The target is single-stranded DNA-binding protein.

Target sequence: MLNQCTLTGNLGADPEVFYSSEGNPVASFSLAFHSSKKKTGWIKVVCFQKLAEVSAKYLHKGARIAVIGTLDHHKWETDEGVQRSSFQLLANTLEFIKTDGRGFEQGQGEDDIPF

Starting minibinder: GAAALRRAYFLRLLENQIDQLAFMAEDADDPEERRGFERLVRLAREARRSRDFEAVVREFRRYMREGDLFEGSPAWLIDDIIQNFKILRRLAAQ

All structures and binding effects described here are computed rather than measured, and may be mistaken.

## Step 1: Trp76→Asn

Binder Trp76, in helix 4, rests against target Ser30, Lys44 and Trp76. The predicted verdict on Trp76→Asn is worse binding than the starting design, which remains the baseline. The variant cannot be placed reliably on the target, probably because a small amide cannot replace the broad indole surface.

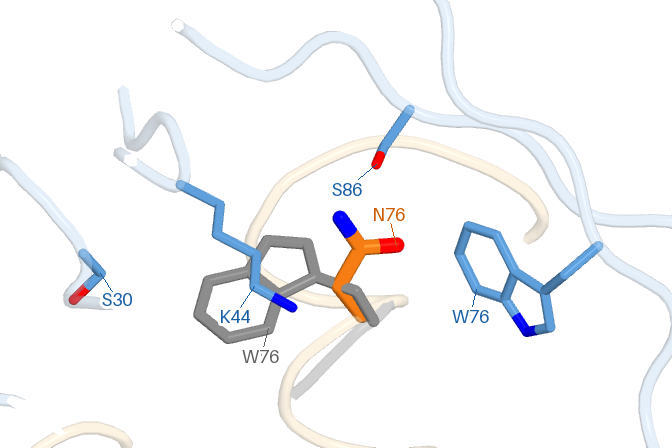
Trp76→Asn is overlaid on the earlier pose, with the old side chain gray, the new one orange, and target Ser30, Lys44, Trp76 and Ser86 blue. These views use one predicted model apiece and draw its polar contacts as dashes; the description keeps to bonds found in a majority of the models.

## Step 2: Gln83→Tyr

Gln83, also in binder helix 4, grazes target Asp79. In this binder, Gln83→Tyr boosts predicted binding and enters the baseline. The tyrosine makes no lasting contact, so the benefit may come from an accompanying shift in pose. Binder Asp19 reaches target Lys61 and binder Phe23 reaches target Asn10 and Ala32, while helix 3 loses contacts.

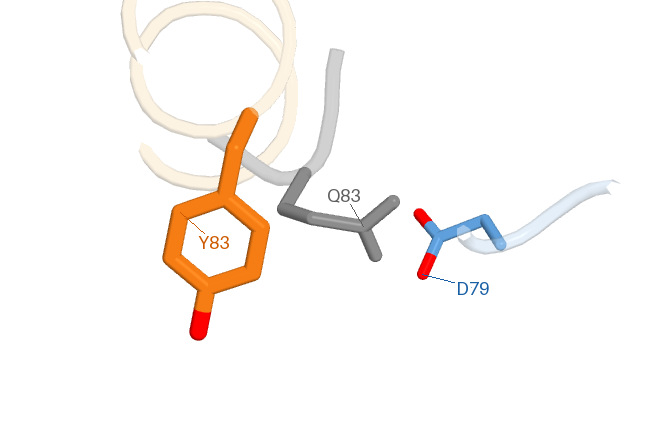
Gln83→Tyr is shown with target Asp79.

## Step 3: Leu13→Lys/Gln20→Leu

In binder helix 1, Leu13 brushes target Glu16, while Gln20 lies against target Gly12 and Trp42 and hydrogen-bonds to Ser30. Against the baseline, Leu13→Lys/Gln20→Leu is computed to be far worse and is dropped. No dependable pose emerges. Leucine's inability to make that hydrogen bond is a plausible cause, although Lys13 may contribute.

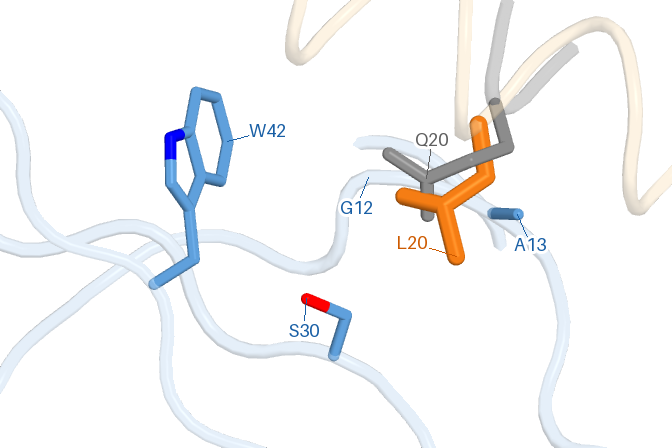
Gln20→Leu is shown with target Gly12, Ala13, Ser30 and Trp42.

## Step 4: Tyr9→Glu/Ala75→Leu

Binder Tyr9, in helix 1, has no persistent target partner, whereas Ala75, in helix 4, touches target Arg84. Adding Tyr9→Glu/Ala75→Leu is expected to tighten binding, and both changes are kept. Leu75 still meets Arg84. Binder Arg12 gains a salt bridge and Asn16 a hydrogen bond to target Glu16, and binder Asp79 hydrogen-bonds to target Trp76. These polar links may explain the gain, which this step cannot assign to either change.

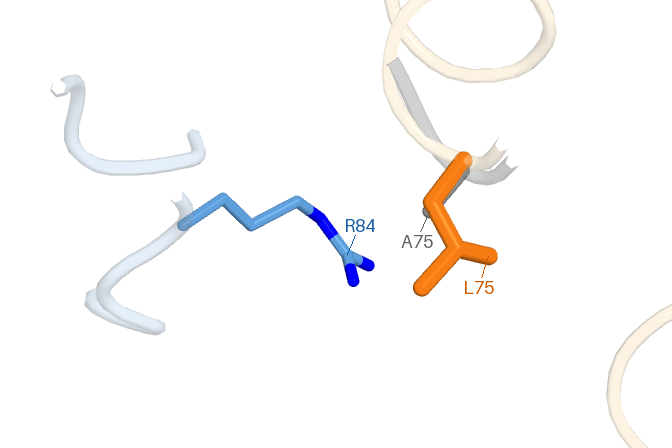
Ala75→Leu is shown with target Arg84.

## Step 5: Met24→Leu/Asp79→Ala

Binder Met24, in helix 1, leans on target Trp42. Binder Asp79, in helix 4, hydrogen-bonds to target Trp76 and forms a salt bridge with target Arg84. The modelled Met24→Leu/Asp79→Ala variant seems to bind far less strongly than the baseline and is set aside. Its placement is uncertain, and either the branched leucine or the missing carboxylate could be responsible.

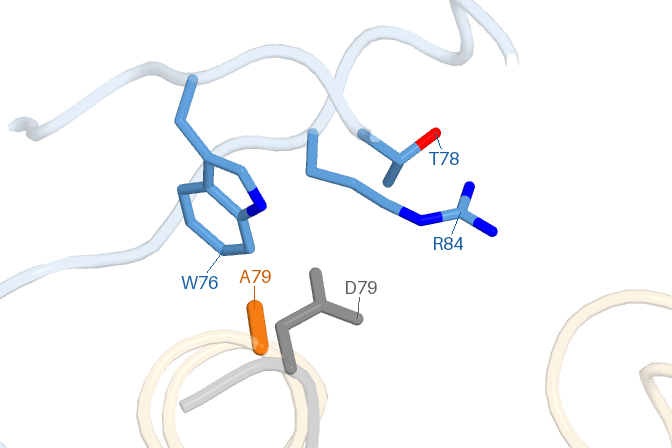
Asp79→Ala is shown with target Trp76, Thr78 and Arg84.

## Step 6: Gln20→His

Gln20→His alters only the binder residue that touches target Gly12 and Trp42 and hydrogen-bonds to Ser30. The prediction is far worse binding, so glutamine stays. No convincing bound arrangement appears, suggesting that a rigid ring, though polar, substitutes poorly for the flexible amide side chain.

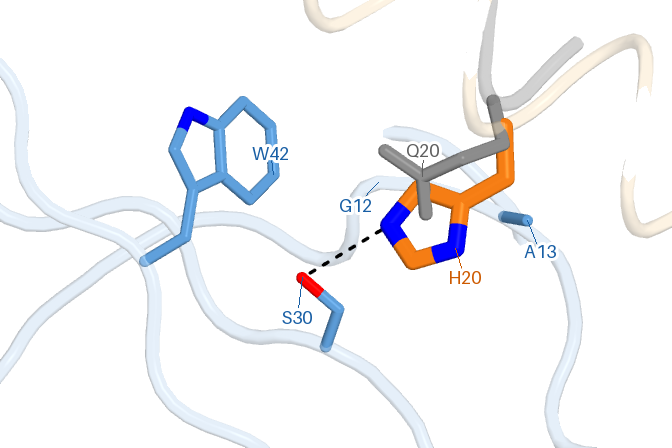
Gln20→His is shown with target Gly12, Ala13, Ser30 and Trp42.

## Step 7: Gln20→Leu/Asp80→Ser

Binder Gln20 hydrogen-bonds to target Ser30, and binder Asp80, in helix 4, forms a salt bridge with target Lys44. Here Gln20→Leu/Asp80→Ser greatly reduces predicted binding and is rejected. The pose is unresolved. Both interactions are presumably lost, and although the result echoes step 3, neither step isolates the leucine.

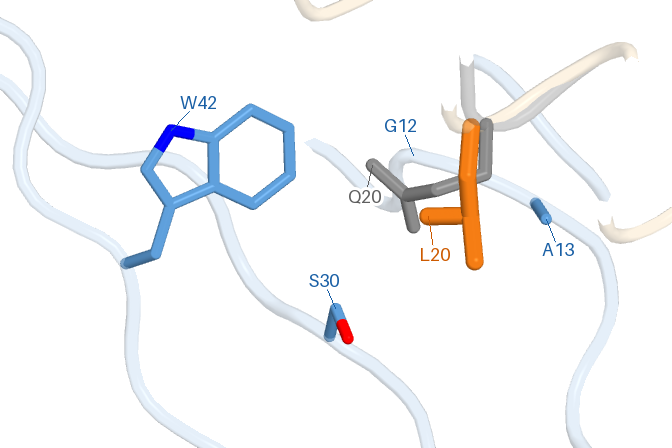
Gln20→Leu is shown with target Gly12, Ala13, Ser30 and Trp42.

## Step 8: Asp19→Asn/Leu21→Phe

In binder helix 1, Asp19 forms a salt bridge with target Lys61, while Leu21 has no regular target contact. Relative to the baseline, Asp19→Asn/Leu21→Phe is computed to be far worse and is discarded. No trustworthy complex results. Neutralizing the aspartate may remove an anchor, or the larger phenylalanine may disturb the binder's own packing.

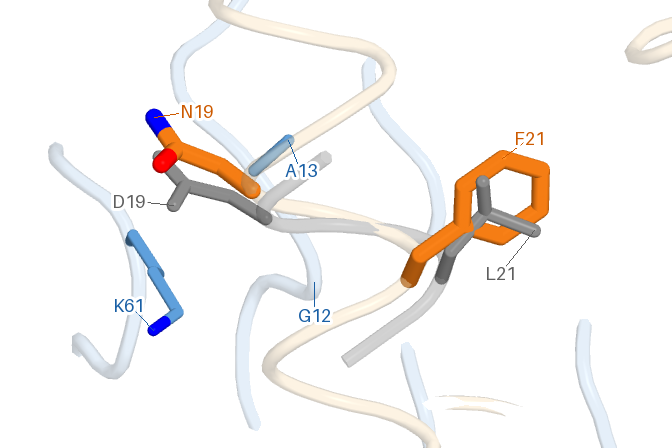
Asp19→Asn/Leu21→Phe is shown with target Gly12, Ala13 and Lys61.

## Step 9: Leu5→Ala/Asp27→His

In binder helix 1, Leu5 makes no sustained target contact and Asp27 sits against target Thr40. Adding Leu5→Ala/Asp27→His is expected to make little difference, and the baseline stands. His27 still meets Thr40, although binder Gln20 loses touch with target Trp42. Position 27 apparently does not require a negative charge.

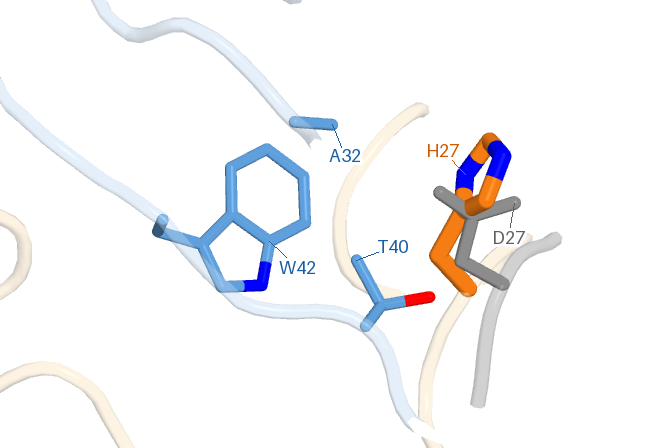
Asp27→His is shown with target Ala32, Thr40 and Trp42.

## Step 10: Phe60→Leu

Binder Phe60, in helix 3, does not consistently touch the target. The Phe60→Leu variant is predicted to bind more strongly than the baseline and replaces it. Leucine likewise has no stable partner, while binder Gln20 and Asp79 lose packing against target Trp42 and Arg84, respectively. The contacts do not explain the gain, which might arise within the binder's fold.

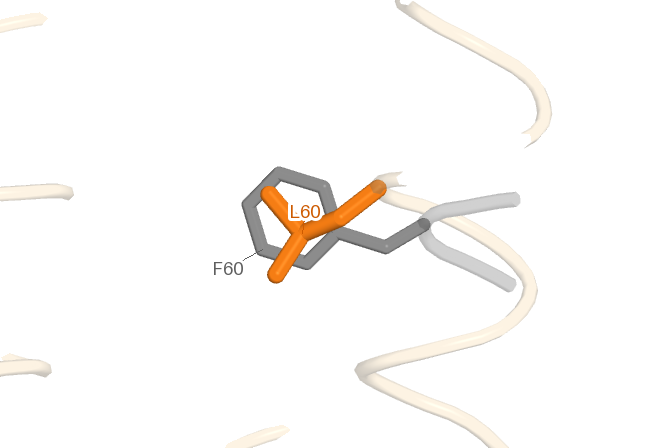
Phe60→Leu is shown with no target residue near enough to draw.

## Step 11: Leu75→Ala

Leu75→Ala restores the original binder residue where leucine rests on target Arg84. The computed verdict is no real difference, and leucine stays. Alanine also reaches Arg84, and binder Gln20 regains target Trp42. Bulk seems unnecessary here, hinting that Glu9 matters more in step 4, although the background now differs.

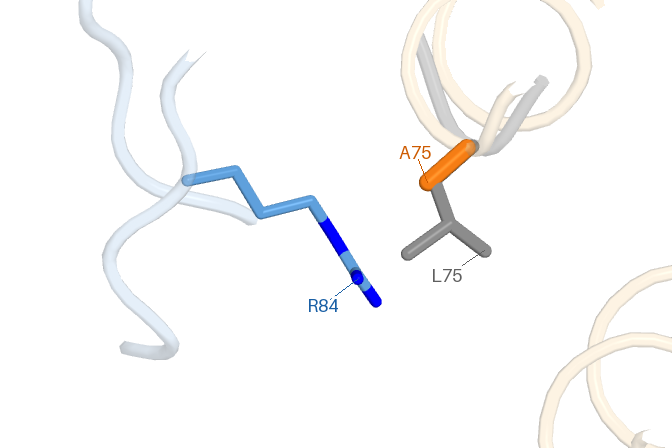
Leu75→Ala is shown with target Arg84.

## Step 12: Gln20→His

With Leu60 in place, binder Gln20 touches target Gly12 and hydrogen-bonds to Ser30. In this binder, Gln20→His again sharply reduces predicted binding and is not kept. This time a pose is available, with histidine against target Gly12, Ala13 and Ser30 and the hydrogen bond intact. The contacts alone do not explain the loss, so glutamine's shape or bonding geometry may be what matters.

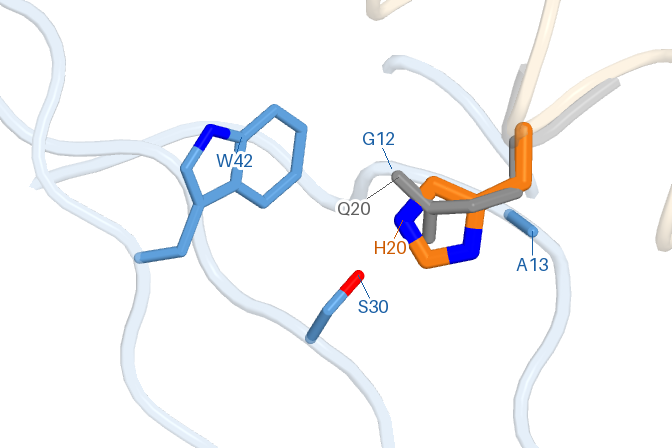
Gln20→His is shown with target Gly12, Ala13, Ser30 and Trp42.

## Step 13: Glu71→Pro

Glu71, in a binder loop, only skims target Lys39. Compared with the baseline, Glu71→Pro is computed to be roughly equivalent and is not adopted. Proline has no lasting target contact, suggesting that the Lys39 contact is dispensable and that the loop tolerates a constrained backbone.

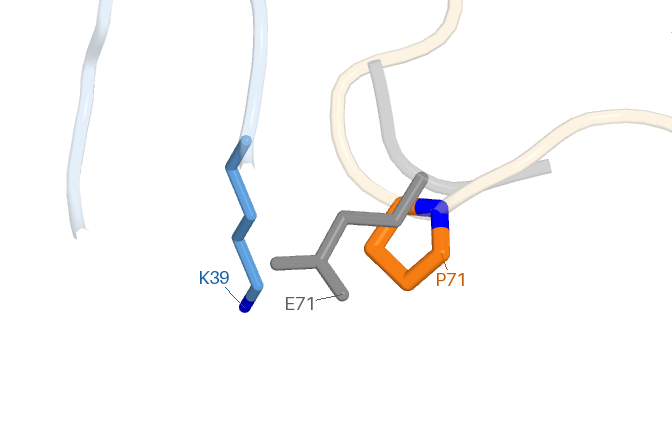
Glu71→Pro is shown with target Lys39.

## Step 14: Asp27→Gln/Tyr83→Gln

Binder Asp27 touches and hydrogen-bonds to target Thr40, while binder Tyr83 lacks a regular partner. Adding Asp27→Gln/Tyr83→Gln is expected to tighten binding, and both are kept, undoing step 2.

Gln27 retains the Thr40 interactions and also reaches target Trp42, while Gln83 grazes target Asp79. Binder Met64 meets target Thr78, and binder Arg65 forms a salt bridge with target Glu80. Binder Asp79 trades its bonds to target Trp76 and Arg84 for one to the backbone of target Asp79, and binder Phe23 leaves target Ala32. The longer reach of Gln27 may help, but neither change is isolated.

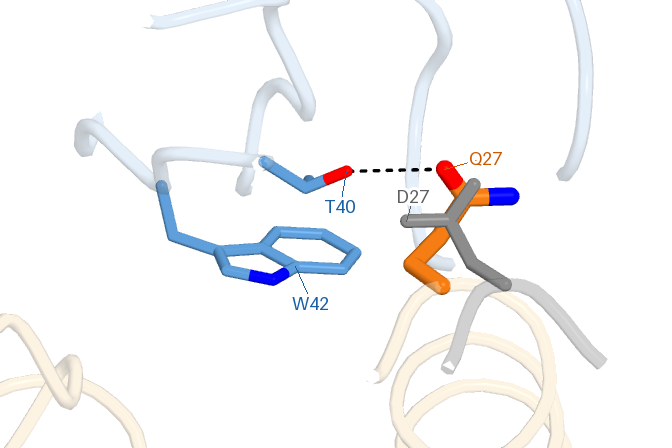
Asp27→Gln is shown with target Thr40 and Trp42.

## Step 15: Arg12→His/Trp76→Val

Binder Arg12, in helix 1, forms a salt bridge with target Glu16. Binder Trp76 spans target Ser30, Trp42, Ile43, Lys44, Trp76 and Ser86, and hydrogen-bonds to the Trp42 backbone. The modelled Arg12→His/Trp76→Val variant seems to bind less strongly than the baseline and is dropped.

His12 touches target Asp14 instead, and valine keeps only target Lys44, Trp76 and Ser86. Other contacts rearrange, with binder Gln17 gaining a hydrogen bond to target Glu16 and binder Gln27 losing its bond to target Thr40. The missing indole is a likely cause, consistent with step 1, but the lost salt bridge may also count.

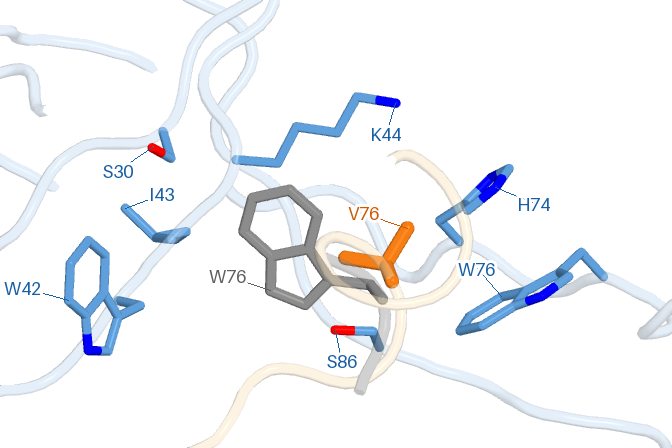
Trp76→Val is shown with target Ser30, Trp42, Ile43, Lys44, His74, Trp76 and Ser86.

## Step 16: Met24→Asp/Leu75→Ile

Binder Met24 lies against target Trp42, and binder Leu75 against target Arg84. The prediction for Met24→Asp/Leu75→Ile is far worse binding, and the baseline holds. No reliable pose is found. Pressing a carboxylate against the indole is probably costly, although β-branched isoleucine could also strain helix 4.

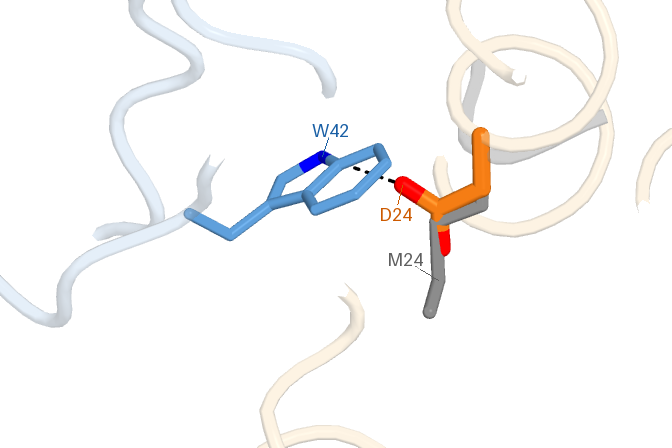
Met24→Asp is shown with target Trp42.

## What the predictions favor

The best design of the series carries Tyr9→Glu/Asp27→Gln/Phe60→Leu/Ala75→Leu. It has a confidently modelled interface and is predicted to bind far better than the start.

Its sequence is: GAAALRRAEFLRLLENQIDQLAFMAEQADDPEERRGFERLVRLAREARRSRDFEAVVRELRRYMREGDLFEGSPLWLIDDIIQNFKILRRLAAQ

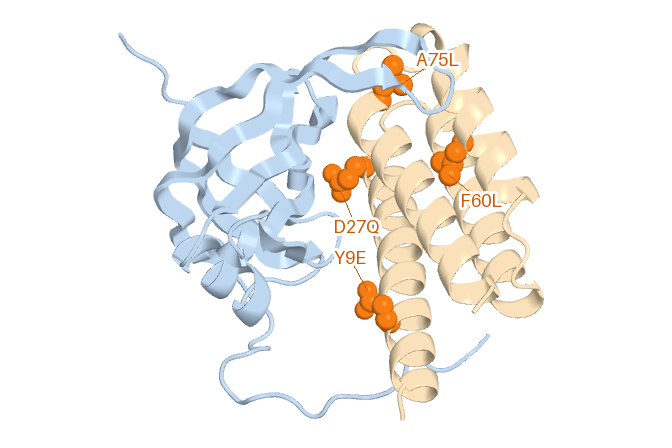
The final complex shows the target in pale blue, the binder in pale orange, and side chains that differ from the start as orange spheres.

The predictions favor a large aromatic residue, tryptophan, at binder position 76 to cover the target's strands, and glutamine at position 20 beside target Gly12 and Ser30. These positions have the clearest support from single changes. Nonpolar binder Phe23, Met24, Pro74 and Leu77 surround target Trp42, and binder Gln27 reaches both it and Thr40.

Complementary charges border this core. Binder Arg12, Asp19 and Asp80 pair with target Glu16, Lys61 and Lys44, respectively, while binder Arg61, Arg65 and Lys86 face the target's acidic Asp79–Glu80 loop, although none of these is changed alone. Leucine is favored over phenylalanine at binder position 60, and positions 27, 71 and 75 allow some variation.

The predictions argue against a small residue at binder position 76 or histidine at 20. On the less certain evidence of paired changes, they also disfavor leucine at 20, replacing Met24, and removing the binder's negative charges at 19, 79 and 80.